Shaping a minibinder against a DinB-like protein

The surface our binder covered was a stretch of helix near the target's C-terminus, together with a neighbouring loop. It offered leucines in the middle, polar side chains beside them, and charged residues at either end. The target was a bacterial DinB-like domain-containing protein, and the binder was a helical chain of 64 residues. Nobody measured binding here: every structure and every outcome came from computation.

The target sequence was: MLKEIQAYLAKLDDLRNQAKALLEGLSPEALDWRPIQAEGELATNSLAVLAVHLAGSQTYWMKEIIGRTPIQRDREAEFAAKGIRLDDLKARLDAAGKIVEEVLSPLSERQMEEERKFRDKAITVRGGILQVIEHVAQHIGHMQLTRQLWLARSKK

The starting binder was: MSEEVKELKRELERMLERAKKMDLSKSDKALVKYIEKLTKELDDPADLRVLMKAVRRFLRANER

The binder's second helix ran from target E134 to the loop around target I36, while its third helix lay against target L145, Q148 and L149. In each round, a script mutated the best design so far, the incumbent, and the variant took over only if it came out ahead. Mutated positions always belonged to the binder.

We began with L42A. This leucine sat in the loop between the binder's second and third helices and only grazed target P35, I36 and L149. Predicted binding was far weaker, and the variant could not be placed on the target with confidence. Such light contacts hardly explained that, though the leucine may also have supported the binder's own turn.

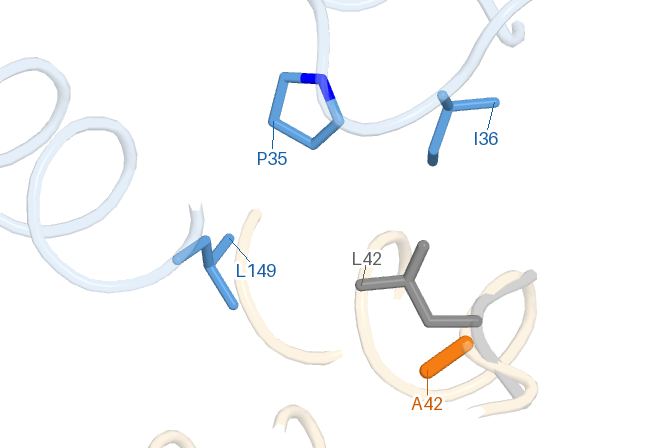
L42A is overlaid on the incumbent's pose near target P35, I36 and L149, with the old side chain gray, the new one orange and target residues blue. Only one of the repeated predictions is pictured each time, with dashes for its possible hydrogen bonds; the text follows the consensus of the predictions, so the two can differ.

Round two combined K37S+E41Q+L42F+D47S. Binder K37 had hydrogen-bonded to the backbone of target E41 and A43 and leaned on target L42. Binder E41 had touched target I36, binder L42 had its light contacts, and D47 had rested on target L149. Predicted binding was about the same, so the incumbent stayed. The phenylalanine settled against target W33, P35, L149 and R153, and binder D44 gained a salt bridge to target R153. But S37 lost the backbone bonds, and contacts with target E134, Q138 and H142 fell away elsewhere. Gains and losses perhaps cancelled.

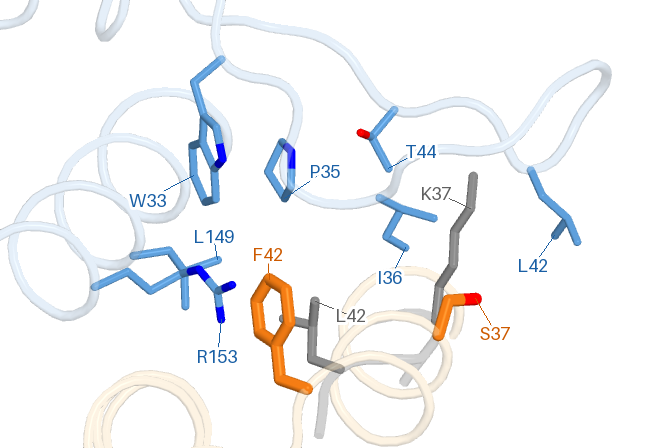
L42F and K37S are shown with target W33, P35, I36, L42, L149 and R153.

Next came Y34L+L38I+E41R+L42Q. Y34, in the second helix, had packed against target T44, H142 and L145 and hydrogen-bonded to T146. L38 had touched target I36 and L145, while binder E41 and L42 lay by the target loop. The predicted effect was strongly negative, with no reliable binding arrangement. Losing the tyrosine's ring and hydroxyl was a plausible cause, but any of the four mutations could have contributed.

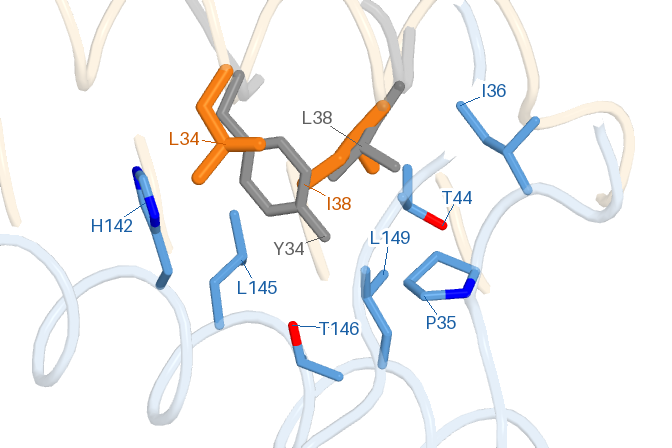
Y34L and L38I are overlaid on the incumbent's pose near target I36, T44, H142, L145 and T146.

Round four tested K26S, in the second helix, where the lysine had lain against target E134. The variant was predicted to bind more tightly and became the incumbent. Serine kept that contact and added a hydrogen bond to the glutamate. Although lysine looks like a natural partner for an acid, it had formed no salt bridge, and a short hydroxyl side chain may have been easier to position.

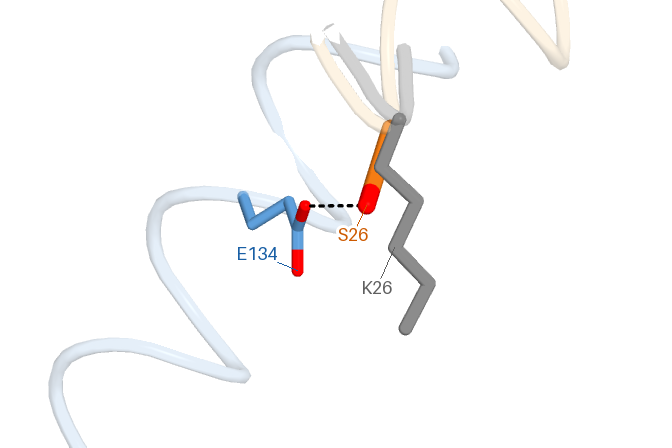
K26S is shown beside target E134.

We then tried S27D+A54S. S27 had packed against target Q138, and A54, in the third helix, had brushed target L145. Predicted binding fell sharply, and the model found no convincing placement. An aspartate near target E134 might have been repelled, or a polar serine might have suited the leucine poorly. The pair could not tell us which.

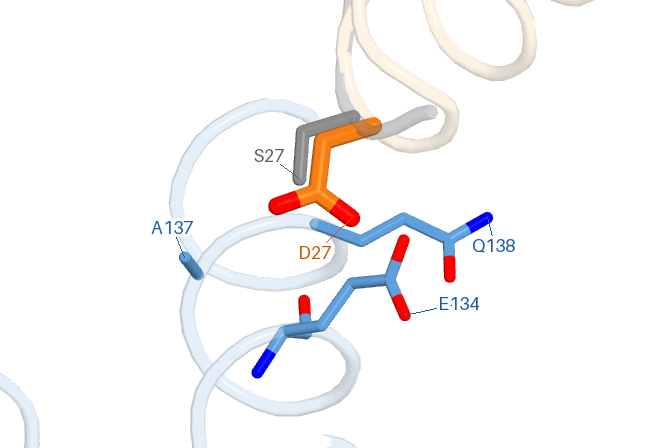
S27D is shown with target E134, A137 and Q138.

Round six made S27A alone, changing the same serine against target Q138. This design was predicted to bind more weakly. Alanine still touched the glutamine, but binder Y34 lost its hydrogen bond to target T146, and binder K37 and L38 lost contacts with the target loop. Removing the hydroxyl may have shifted the helix in this particular design.

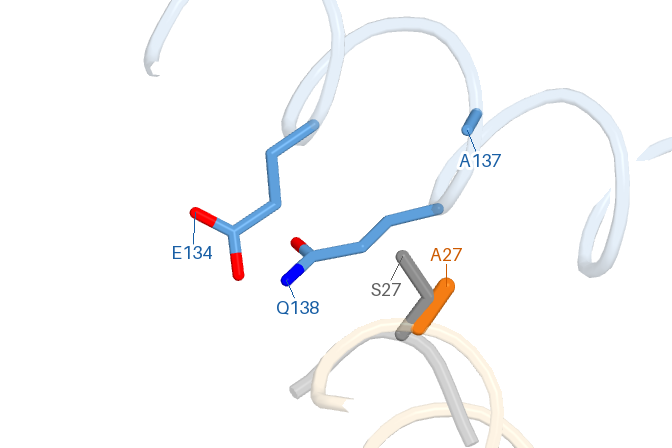
S27A is shown with target E134, A137 and Q138.

K37Y+V50W followed. In the incumbent, K37 had touched target I36 and L42 and bonded to the loop's backbone, while V50, in the third helix, had sat against target Q148 and L149. The predicted effect was large and negative, leaving no trustworthy complex to inspect. Tyrosine probably could not reproduce the lysine's bonds, and tryptophan may have crowded the valine's site.

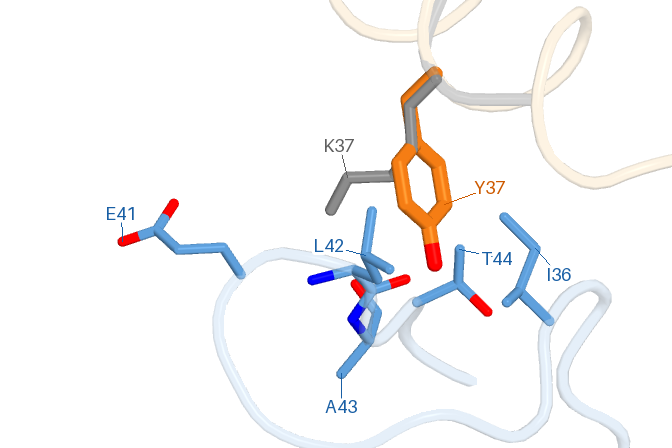
K37Y is overlaid on the incumbent's pose near target I36, E41, L42, A43 and T44.

In round eight we made S27T+L42M. The serine had contacted target Q138, and the leucine, in this incumbent, target L149. Predicted binding was weaker. Threonine kept its partner and methionine reached target P35 as well as L149, yet binder L38 came away from both of those residues and K37 from target I36. The new side chains may have disturbed their neighbours' fit.

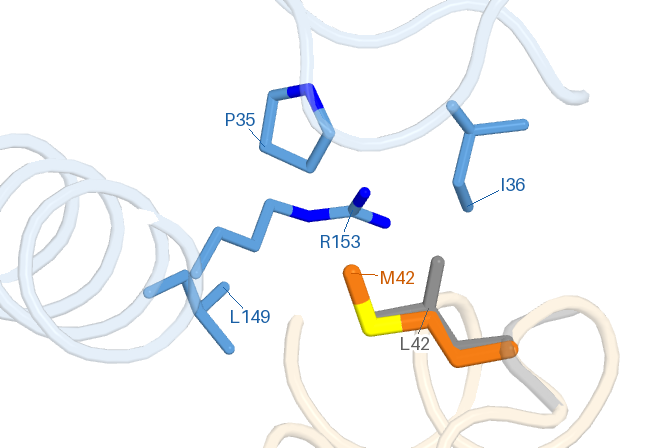
L42M is shown with target P35, I36, L149 and R153.

Then came S26G+L51G. S26 had hydrogen-bonded to target E134, and L51, in the third helix, had packed against target L145. The variant was predicted to bind much more weakly, and its position on the target was uncertain. Glycine has no side chain and tends to destabilize helices, so the binder may have lost both contacts and rigidity.

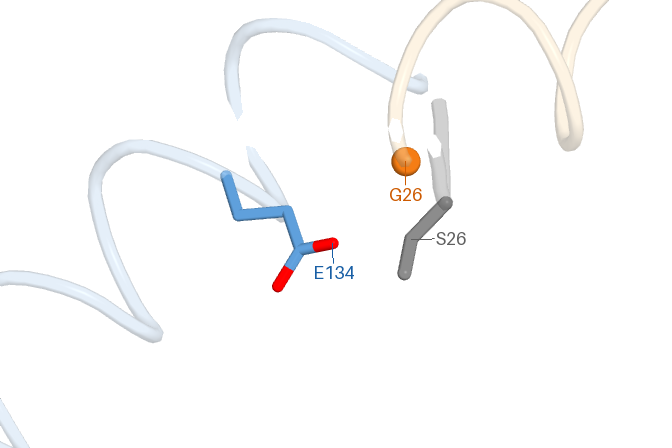
S26G is shown beside target E134.

Round ten paired Y34F+L51G, changing the tyrosine bonded to target T146 and the leucine against target L145. Predicted binding was far weaker, again without a dependable placement. Phenylalanine could not make the tyrosine's hydrogen bond, but we could not conclude that the hydroxyl was essential. L51G was shared with the previous round, which made it a reasonable suspect in both.

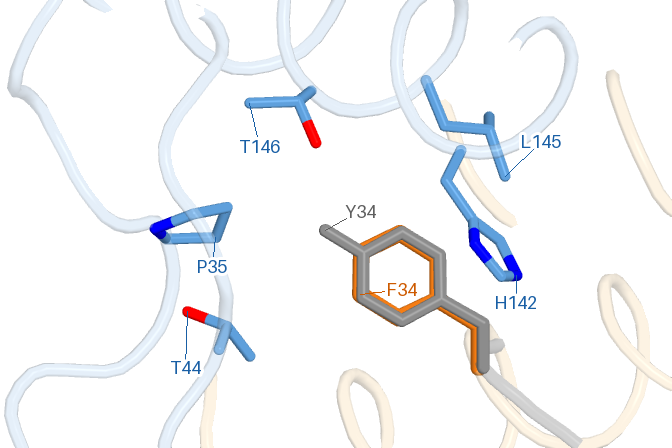
Y34F is shown with target P35, T44, H142, L145 and T146.

We moved to L38M+D47Q. L38 had nestled among target P35, I36, L145 and L149, while D47 had touched target L149 and formed a salt bridge with R153. The predicted effect was essentially neutral, and the incumbent remained. Methionine kept the leucine's partners except target I36. Glutamine traded the salt bridge for a hydrogen bond to the backbone of target L149, and binder D44 and A46 picked up contacts with target S154 and A152, respectively. This edge of the interface seemed to allow more than one polar arrangement.

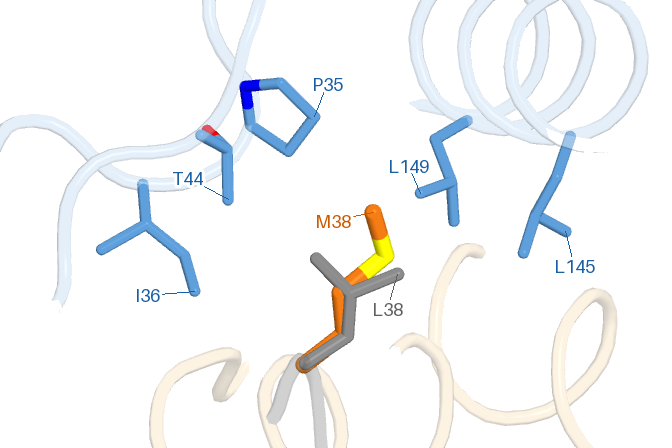
L38M is shown with target P35, I36, T44, L145 and L149.

Round twelve brought S27A+A30S+K33E+L42Y. S27 and A30 had both rested on target Q138, K33 had no stable partner on the target, and binder L42 had touched target L149. The combination was predicted to bind more weakly. S30 formed hydrogen bonds to target Q138 and H142, and Y42 to the backbone of target P35, but binder L38 lost its packing against target P35 and L149. That loss, or the S27A already seen on this incumbent, may have outweighed the new bonds.

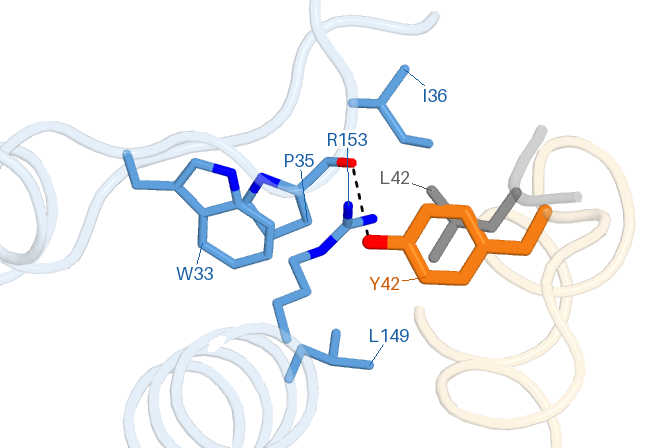
L42Y is shown with target W33, P35, I36, L149 and R153.

The next variant was A30S+V55I. The alanine had lain against target Q138, while V55, in the third helix, had made no lasting contact with the target. Predicted binding was much stronger, and this became the incumbent. S30 stayed against the glutamine and hydrogen-bonded to target H142, although binder I35 lost contact with target L145. A small hydroxyl side chain plausibly suited this polar patch. I55 still had no steady target contact but might have improved the binder's own packing, so the credit belonged to the pair.

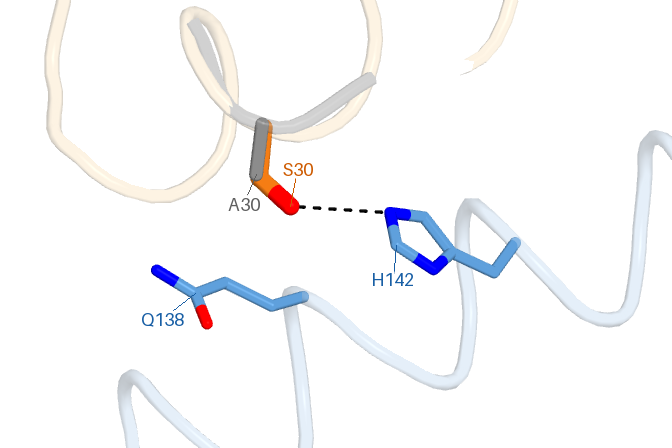
A30S is shown with target Q138 and H142.

Round fourteen returned to S27A. In the new incumbent, S27 had packed against target Q138 and hydrogen-bonded to the backbone of target E134. Predicted binding barely moved, and we kept the serine. Alanine retained the packing and lost the bond. The same mutation had been unfavorable earlier, so perhaps S30 now helped hold this end of the helix in place.

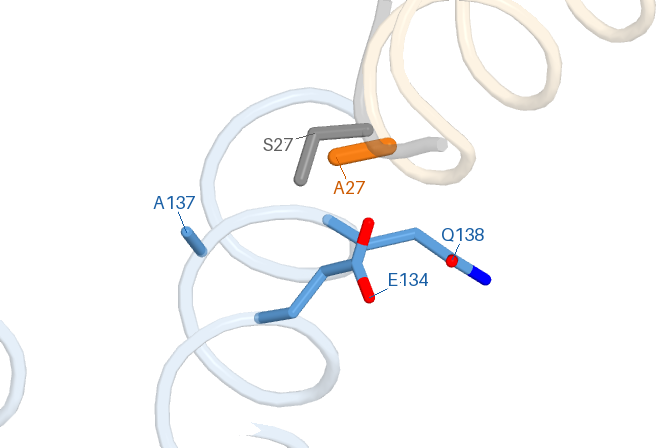
S27A is shown near target E134, A137 and Q138.

After that came S26Y+V50D, replacing the serine bonded to target E134 and the valine against target Q148 and L149. The predicted effect was heavily negative, and no credible complex emerged. Burying an aspartate against a leucine would be costly, and the tyrosine may have been too bulky, but neither mutation was tested alone.

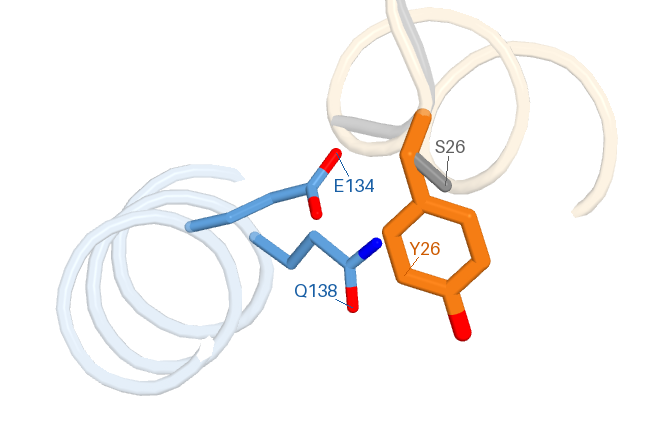
S26Y is overlaid on the incumbent's pose near target E134 and Q138.

Round sixteen combined E41A+D43N+A46V+M52I. Binder E41 had touched target I36 and L42, and A46, early in the third helix, had just reached target K156. Neither D43, in the loop, nor M52 had a steady target contact. The design was predicted to bind more tightly and took over as incumbent. V46 packed against target A152 and K156, and A41 kept target I36, while N43 and I52 stayed clear of the interface. Binder K37 lost a backbone hydrogen bond to target L42. The added nonpolar contact and the removal of an acid beside a hydrophobic loop were plausible, unseparated explanations.

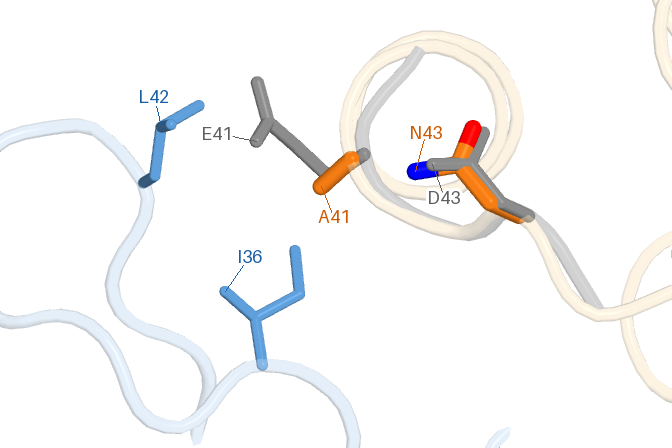
E41A and D43N are shown with target I36 and L42.

We next made S26K+R57K. S26 by now had only a packing contact with target E134, and R57, in the third helix, had skimmed target Q148. Predicted binding was practically unchanged, so the incumbent held. K26 packed against the glutamate, and K57 had no consistent partner. With its hydrogen bond already gone, serine may have had little advantage left over lysine.

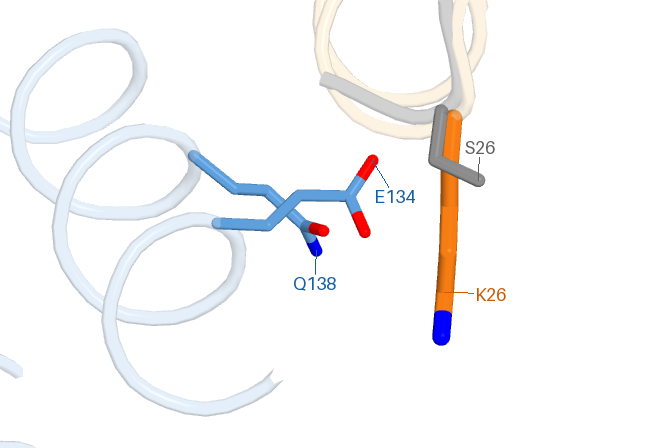
S26K is shown with target E134 and Q138.

Round eighteen tested S30Q+L31F+L38I+L51I. S30 had hydrogen-bonded to target Q138 and H142, and L31 had grazed target G141, H142 and L145. L38 had filled its hydrophobic site, and L51 had rested on target L145. This variant was predicted to bind far more weakly. Q30 made neither hydrogen bond, F31 found no steady contact, I38 lost target P35 and L149, and I51 left target L145. Binder Y34 also lost its bond to target T146. Shape probably mattered as well as hydrophobicity, since isoleucine branches closer to the backbone than leucine does.

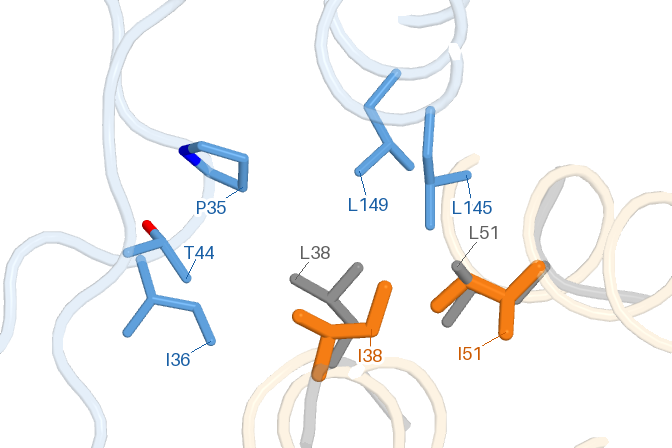
L38I and L51I are shown with target P35, I36, T44, L145 and L149.

Round nineteen made L42Q alone, where the binder's leucine had lightly touched target P35, I36 and R153. Predicted binding dropped steeply. Glutamine still brushed target P35 and R153, while binder Y34 gained contact with target T44 and S26 came away from target E134. These modest shifts did not account for the size of the effect. Taken with L42A, the result suggested that this turn needed a sizeable nonpolar side chain, possibly for the binder's own structure.

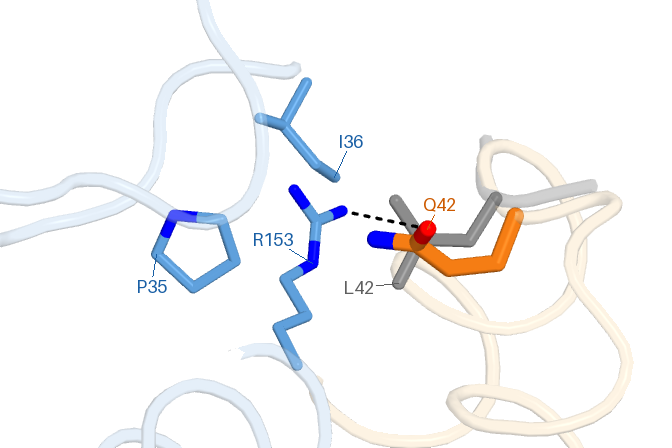
L42Q is shown with target P35, I36 and R153.

The best design overall was the one from round sixteen, carrying K26S+A30S+E41A+D43N+A46V+M52I+V55I. It was predicted to bind far more tightly than the starting binder, with a confidently modelled interface.

Its sequence was: MSEEVKELKRELERMLERAKKMDLSSSDKSLVKYIEKLTKALNDPVDLRVLIKAIRRFLRANER

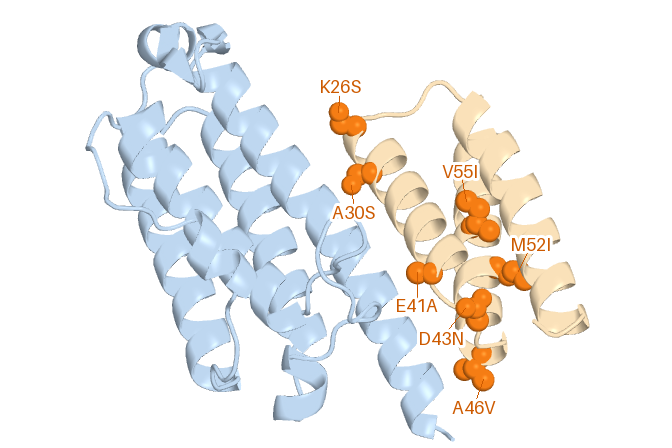
The whole final complex is shown with the target pale blue, the binder pale orange and side chains that differ from the start as orange spheres.

So what did this target want? The predictions favored a nonpolar centre around target L145 and L149, supplied by binder Y34, L38, V50 and L51, with the tyrosine also bonding to target T146. At the polar end, they favored small hydroxyl side chains on the binder: S30 by target Q138 and H142, and, depending on the surrounding design, S26 and S27 by target E134. Along the target loop, the best design kept binder K37 for backbone hydrogen bonds and had alanine at binder position 41. At the far end, it set V46 against target A152 and K156, and D47 against target R153, where glutamine also seemed tolerable.

The predictions argued most directly against alanine or glutamine at binder position 42, where leucine remained the safest choice despite its sparse contacts. On the less certain evidence of combined mutations, they also disfavored glycine in the contacting helices, a bulky or charged residue at binder position 50, and isoleucine in place of binder L38 and L51. Added hydrogen bonds looked most useful when the central packing stayed largely intact.